The target is the CheW protein from Halanaerobium.

Target sequence: MATTQERLDLDDAKNQNGKKHGQTQYIVFNIGEEEYGIEIEYTREIIKSAQITNVPNTDEHVVGVINLRGIIVPVVDLHSRFEIDQDSGSFDEDEQRTITVEVNNMLLGIQVDHIEGIVWLEEDSITPAPDVESNLRQDYLRGVCARDEDHLLILLDLEKTLFTQ

Starting nanobody, numbered sequentially along the chain: EVQLVESGGGLVQPGGSLTLSCAASGFTRSPFEMAWYRQAPGKKRELVAGILRDGNTGYMDSVKGRFTISRDNAKNSVYLQMNSLRAEDTAVYYCAAILFSVGFELYWGQGTLVTVSS

Backbone model:
Amino acid sequence: MATTQERLDLDDAKNQNGKKHGQTQYIVFNIGEEEYGIEIEYTREIIKSAQITNVPNTDEHVVGVINLRGIIVPVVDLHSRFEIDQDSGSFDEDEQRTITVEVNNMLLGIQVDHIEGIVWLEEDSITPAPDVESNLRQDYLRGVCARDEDHLLILLDLEKTLFTQ
Amino acid sequence: EVQLVESGGGLVQPGGSLTLSCAASGFTRSPFEMAWYRQAPGKKRELVAGILRDGNTGYMDSVKGRFTISRDNAKNSVYLQMNSLRAEDTAVYYCAAILFSVGFELYWGQGTLVTVSS
Repeated sequence: MATTQERLDLDDAKNQNGKKHGQTQYIVFNIGEEEYGIEIEYTREIIKSAQITNVPNTDEHVVGVINLRGIIVPVVDLHSRFEIDQDSGSFDEDEQRTITVEVNNMLLGIQVDHIEGIVWLEEDSITPAPDVESNLRQDYLRGVCARDEDHLLILLDLEKTLFTQ
Repeated sequence: EVQLVESGGGLVQPGGSLTLSCAASGFTRSPFEMAWYRQAPGKKRELVAGILRDGNTGYMDSVKGRFTISRDNAKNSVYLQMNSLRAEDTAVYYCAAILFSVGFELYWGQGTLVTVSS
């Protein structure tokens, strides 16, 4: 007997097409203690990560697959790629989520430690990041946005983060 | 040199059957997944069926029960058996290979046209 996993409802956030008057919506999540963002327009749904099935592919940043209504969706965990220790975060395992995204006509999953929420960002507030961080490859970044205080939000280029070359 | 070569497309009447084939060569490591996608005019390319290295399969809802994906590891081939074809199945069908490495690597064939028309 299958148990339907409770889904976070993205429909309200996407009713505005994720854009209005010089602003773009981002889903904000954690890998370890750092905050990352991707444009809501690329997201399809958020599910609990308990559904992931391991695949024999020994690469440590590949988690496996999920079966999303009959479709096989590959899932990646970005800790190793971002050089973040698996145990460096402060979030409980049950806060872990998989964000499904559509990039290059492929449906893919990103396993994250925690979802902070959805925010509107002014496009003018995004700093292109040619030389901002040495910890993360520059080609993974769309840019950065300084939040309040000392919080830095790292905005990802999904295609370059998820695909070789 | 990686190559994916599709064959088996053609014109078929509604309710008919076709078998698509994809010959894969030039891979230095086994693909994580082989898949068939399709693209109808004016529409986005969509995943039709996939088969993992271990033989597990997945299908989009509209083809479930009518289409069967299979893989012959000895011939480096993947197949799509299409039965009970409908006009809405008309599209160019593309073979794809998905590998994991530092990131995803995605390879496409050139496509084969399937036309379902009375």

All structures and binding outcomes here are computed predictions, and none comes from an experiment.

## Round 1: position 102

The binder's CDR3 takes the swap Val102 to Gly. The starting design has no reliable pose, so the valine's contacts are unknown. Is the swap tolerated without loss of predicted affinity?

Yes, and predicted affinity even improves greatly, making this the working design. The Gly102 backbone hydrogen-bonds to target Arg81. Glycine may permit a loop shape that valine resists.

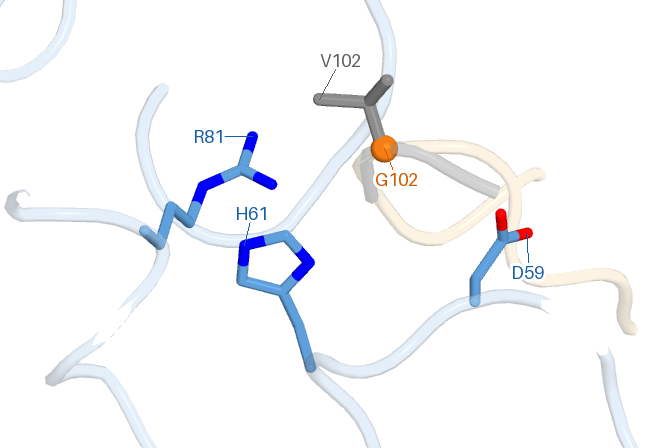
Val102 to Gly, with the old side chain in gray, the new residue in orange, and target Asp59, His61 and Arg81 in blue. Dashes in these pictures mark polar contacts in a single prediction; the text goes by what most predictions agree on, which may be fewer bonds.

## Round 2: position 57

Binder Thr57, in CDR2, grazes target Ile72. How would you characterise the impact of Thr57 to Phe on the bound state?

The modelled bound state is destabilised, so threonine stays. The ring also only grazes Ile72, apparently adding bulk without useful burial.

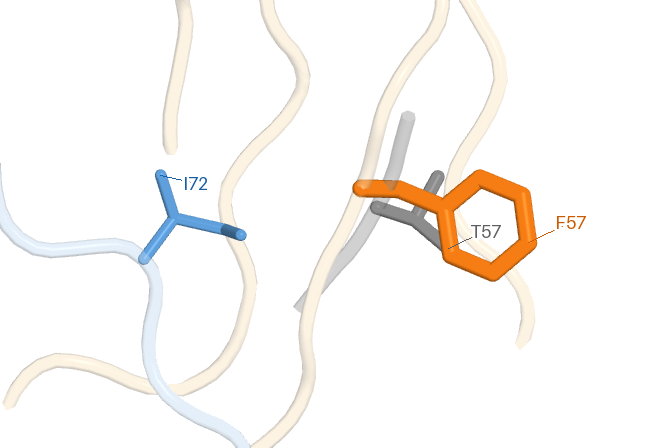
Thr57 to Phe, beside target Ile72.

## Round 3: positions 52 and 53

In CDR2, Leu52 rests against target Val65 and Ile72, while binder Arg53 hydrogen-bonds to the backbone of target Pro56. Would Leu52 to Tyr with Arg53 to Phe be a step backward?

Yes, predicted binding worsens sharply, and both are dropped. Tyr52 keeps leucine's partners, but Phe53 merely brushes target Pro56 and Asn57, and binder Ser101 loses its backbone hydrogen bond to target Thr164. Lost bonds or crowding could be responsible, and neither swap can be singled out.

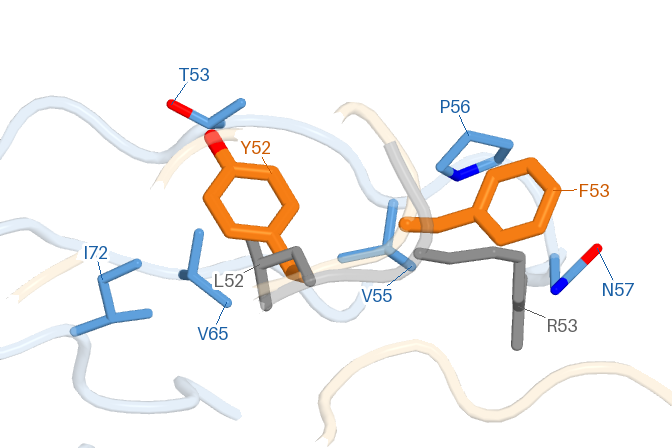
Leu52 to Tyr and Arg53 to Phe, with target Pro56, Asn57, Val65 and Ile72.

## Round 4: position 59

Tyr59 of CDR2 shares a backbone-to-backbone hydrogen bond with target Gly70. Does Tyr59 to Phe favour binding or disfavour it?

Neither, the prediction suggests, and tyrosine remains. Phe59 makes the same bond, so the hydroxyl seems dispensable.

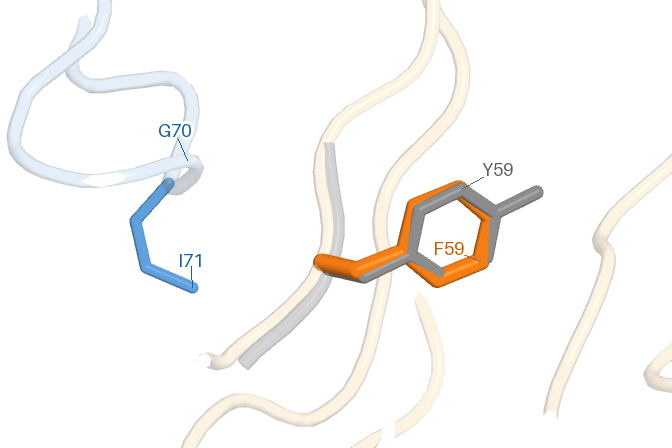
Tyr59 to Phe, near target Gly70 and Ile71.

## Round 5: position 58

Gly58 of CDR2 lightly contacts target Gly70 and Ile72. Say we engineer Gly58 to Leu into the binder. Gain, loss, or no real change in binding?

A large predicted loss, so glycine is retained. The variant has no dependable pose, perhaps because a side chain cannot fit where CDR2 approaches the target so closely.

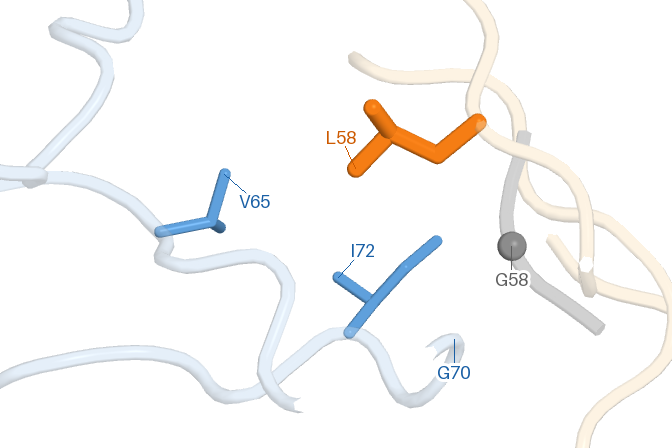
Gly58 to Leu, with target Val65, Gly70 and Ile72.

## Round 6: position 104

Phe104 of CDR3 lies against target Val62, Pro74, Val76, Met106, Leu108 and Phe163, and its backbone pairs with those of target Leu162 and Thr164. Is Phe104 to Ile an upgrade?

Yes, a predicted upgrade, which joins the working design. Ile104 keeps the backbone bonds and nestles against target Met106, Leu108, Leu162 and Phe163. Binder Phe100 trades target His61 for Pro74, and binder Leu106 reaches target Phe163, though binder Ser101 loses its bond to Thr164. The smaller side chain may let its neighbours settle onto this hydrophobic patch.

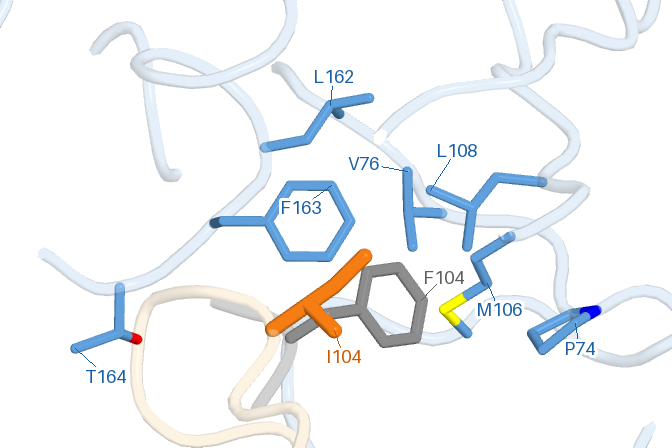
Phe104 to Ile, among target Pro74, Met106, Leu108, Leu162 and Phe163.

## Round 7: position 29

Arg29 of CDR1 forms a salt bridge with target Asp59. Is Arg29 to Glu tolerated without loss of predicted affinity?

No, predicted affinity falls, and arginine stays. Glu29 finds no lasting partner. Losing the charge pair probably outweighs the gains elsewhere: binder Phe32 meets target Val55, and the backbone of binder Ser101 bonds to Asp59.

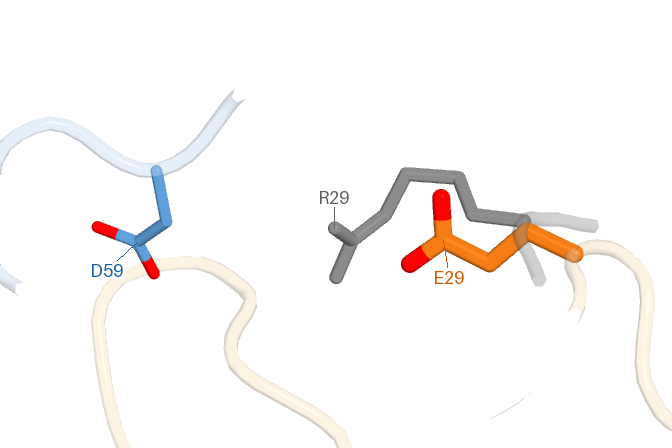
Arg29 to Glu, with target Asp59.

## Round 8: position 104

Binder Ile104 contacts target Met106, Leu108, Leu162 and Phe163, with backbone bonds to Leu162 and Thr164. What does Ile104 to Leu do to the bound state?

The computed bound state is strongly destabilised, so isoleucine remains. Leu104 loses Leu108 and the Thr164 bond, and binder Leu106 leaves Phe163. New hydrogen bonds from CDR3 to target Gln165 do not compensate. Isoleucine's branch near the backbone may suit both the patch and the extended chain better than leucine's shape.

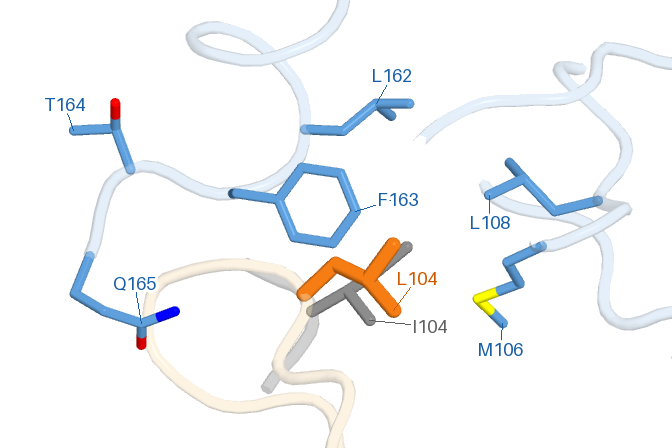
Ile104 to Leu, with target Met106, Leu108 and Leu162 through Gln165.

## Round 9: position 105

Glu105 of CDR3 leans on target Thr164. Would Glu105 to Ile be a step backward for this binder?

Yes, modelled binding is far worse, and glutamate is kept. Ile105 still touches Thr164, so the contacts do not explain the drop.

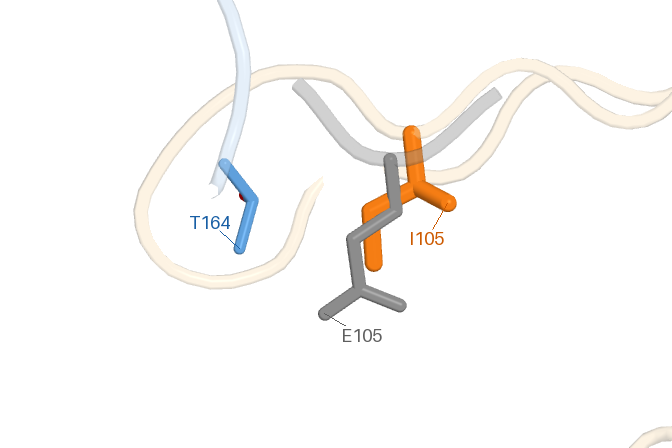
Glu105 to Ile, beside target Thr164.

## Round 10: position 52

Binder Leu52 covers Val65 and Ile72 on the target's strands. Does Leu52 to Arg favour binding or disfavour it?

It heavily disfavours predicted binding and is discarded. No trustworthy pose emerges, plausibly because a long, charged side chain is costly to bury against these nonpolar residues.

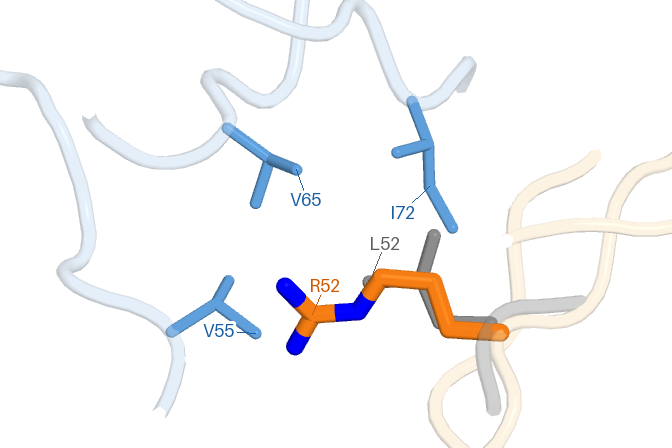
Leu52 to Arg, laid onto the earlier design's pose, with target Val55, Val65 and Ile72.

## Round 11: position 103

In CDR3, the Gly103 backbone hydrogen-bonds to target Thr164. Say we introduce Gly103 to Leu. Gain, loss, or no real change?

No real change in expected binding, so glycine stays. Leu103 lies against target Arg81, Leu162, Phe163 and Thr164, and binder Arg45 meets target Asn105. However, the Thr164 bond disappears, as does that from binder Gly102 to Arg81. The gains and losses may cancel.

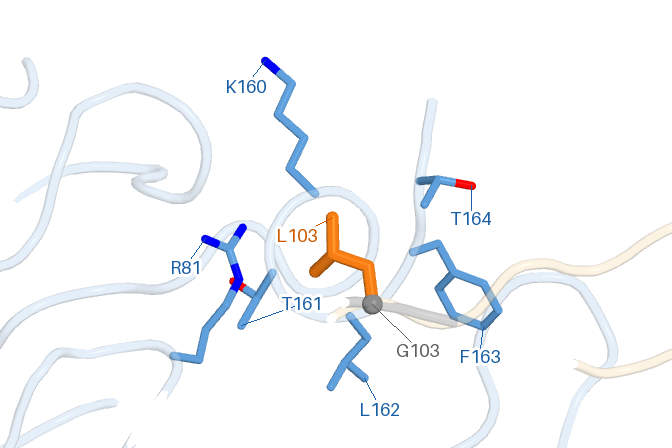
Gly103 to Leu, with target Arg81, Leu162, Phe163 and Thr164.

## Round 12: position 33

Glu33 of CDR1 skims target Ile72 and Pro74. Is Glu33 to Met an upgrade?

No, more of a predicted sidegrade, and it is not adopted. Met33 sits more firmly on Ile72, and binder Phe32 reaches target Val55. Why this brings no benefit is unclear from the contacts.

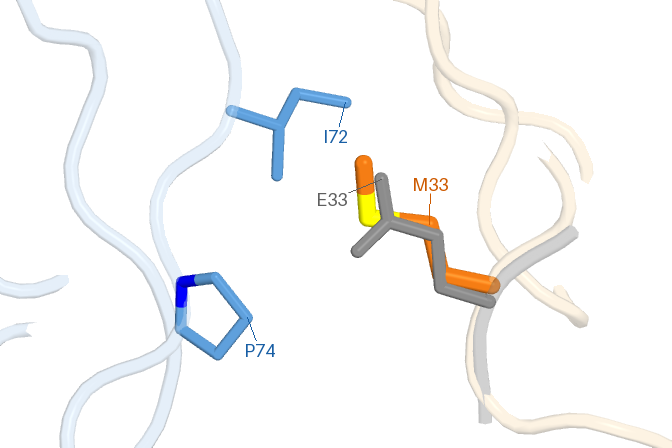
Glu33 to Met, near target Ile72 and Pro74.

## Round 13: positions 52 and 106

Binder Leu52 contacts target Val65 and Ile72, while Leu106 of CDR3 contacts target Phe163. Are Leu52 to Val and Leu106 to Phe together tolerated without loss of predicted affinity?

No, predicted affinity declines, and both leucines remain. Val52 shifts to target Val55, and Phe106 to target Met106. Binder Phe32, Arg45 and Ser101 gain contacts, but binder Ile104 loses its backbone bond with target Thr164. The leucines probably fit better, though the separate effects are unknown.

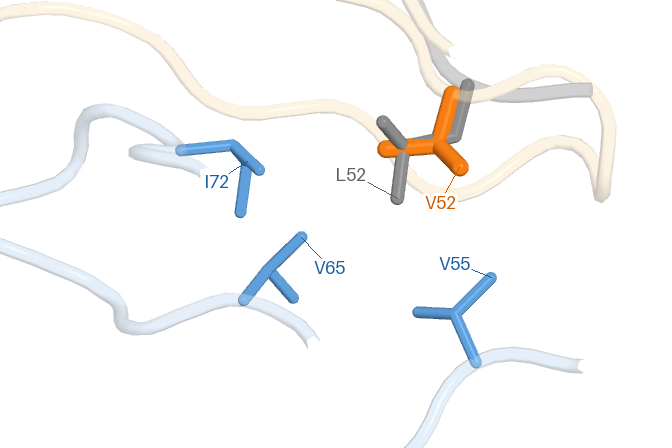
Leu52 to Val, with target Val55, Val65 and Ile72.

## Round 14: positions 56 and 99

Asn56 of CDR2 just reaches target Ile72, and Leu99 of CDR3 has no consistent target contact. How would you characterise the impact of Asn56 to Arg with Leu99 to Phe?

The modelled bound state is stabilised, and both enter the working design. Arg56 hydrogen-bonds to target Thr53 and the backbone of Asn54, while Phe99 still lacks a steady partner. Binder Arg53 bonds to the backbone of target Asn57, and binder Phe32 meets target Val55. Arginine's reach toward this loop is a plausible reason, but Phe99 could help indirectly, and neither swap is tested alone.

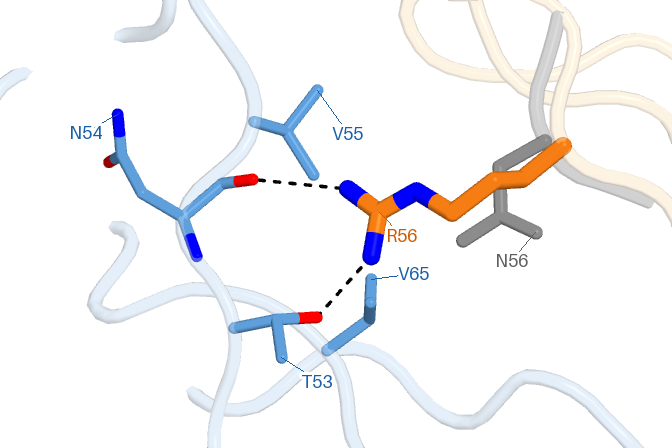
Asn56 to Arg, with target Thr53, Asn54, Val55 and Val65.

## Round 15: position 100

Phe100 of CDR3 spans target Asp59, Val62, Pro74 and Val76. Would Phe100 to Leu be a step backward?

Yes, predicted binding worsens greatly, so phenylalanine stays. Leu100 retains only Val62, and binder Ile104 no longer rests against target Leu162. Leucine seems too small to cover the same surface as the ring.

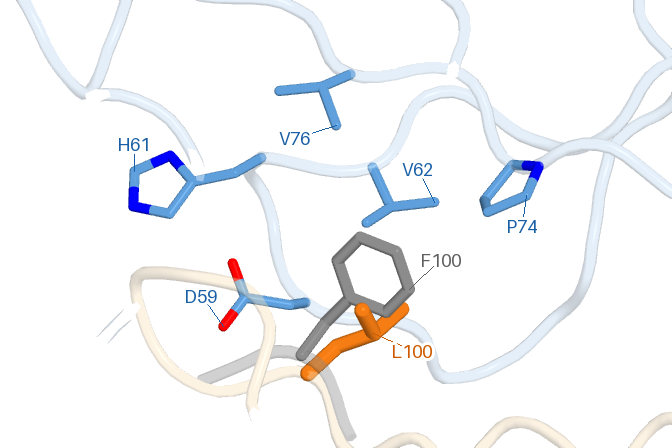
Phe100 to Leu, among target Asp59, His61, Val62, Pro74 and Val76.

## What the predictions favour

The best design carries Val102 to Gly, Phe104 to Ile, Asn56 to Arg and Leu99 to Phe. It has a confidently modelled interface and is predicted to bind far better than the start.

Its sequence: EVQLVESGGGLVQPGGSLTLSCAASGFTRSPFEMAWYRQAPGKKRELVAGILRDGRTGYMDSVKGRFTISRDNAKNSVYLQMNSLRAEDTAVYYCAAIFFSGGIELYWGQGTLVTVSS

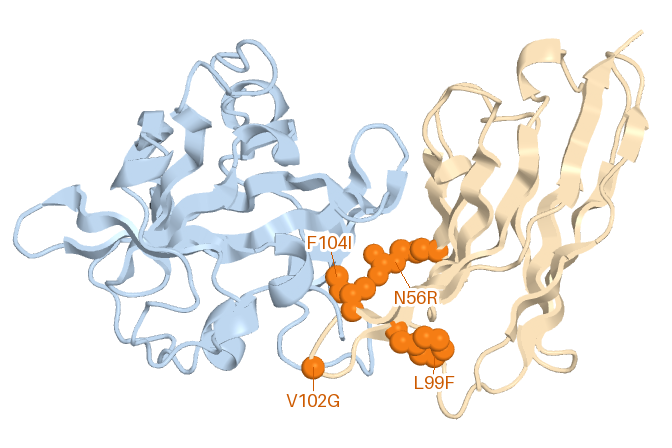
The whole final complex, with the target pale blue, the binder pale orange, and side chains that differ from the start as orange spheres.

The predictions favour closely fitted hydrophobic side chains on CheW's strands. That means an aromatic ring at binder position 100 over target Pro74 and Val76, isoleucine at binder 104 against target Met106 and Leu108, and leucine at binder 52 on target Val65 and Ile72.

Around this core they favour hydrogen bonds. The backbones of binder Tyr59, Gly102 and Ile104 engage target Gly70, Arg81, and Leu162 with Thr164, respectively. Binder Arg53 and Arg56, the latter assessed only alongside Phe99, reach the target loop from Thr53 to Asn57.

In the binder, the predictions argue against replacing Gly58 or Gly102 with bulkier residues, putting arginine at 52, reversing the charge at 29, using leucine at 100 or 104, and placing phenylalanine at 57 or isoleucine at 105. Extra hydrophobic contact at 33 or 103 brings no expected gain.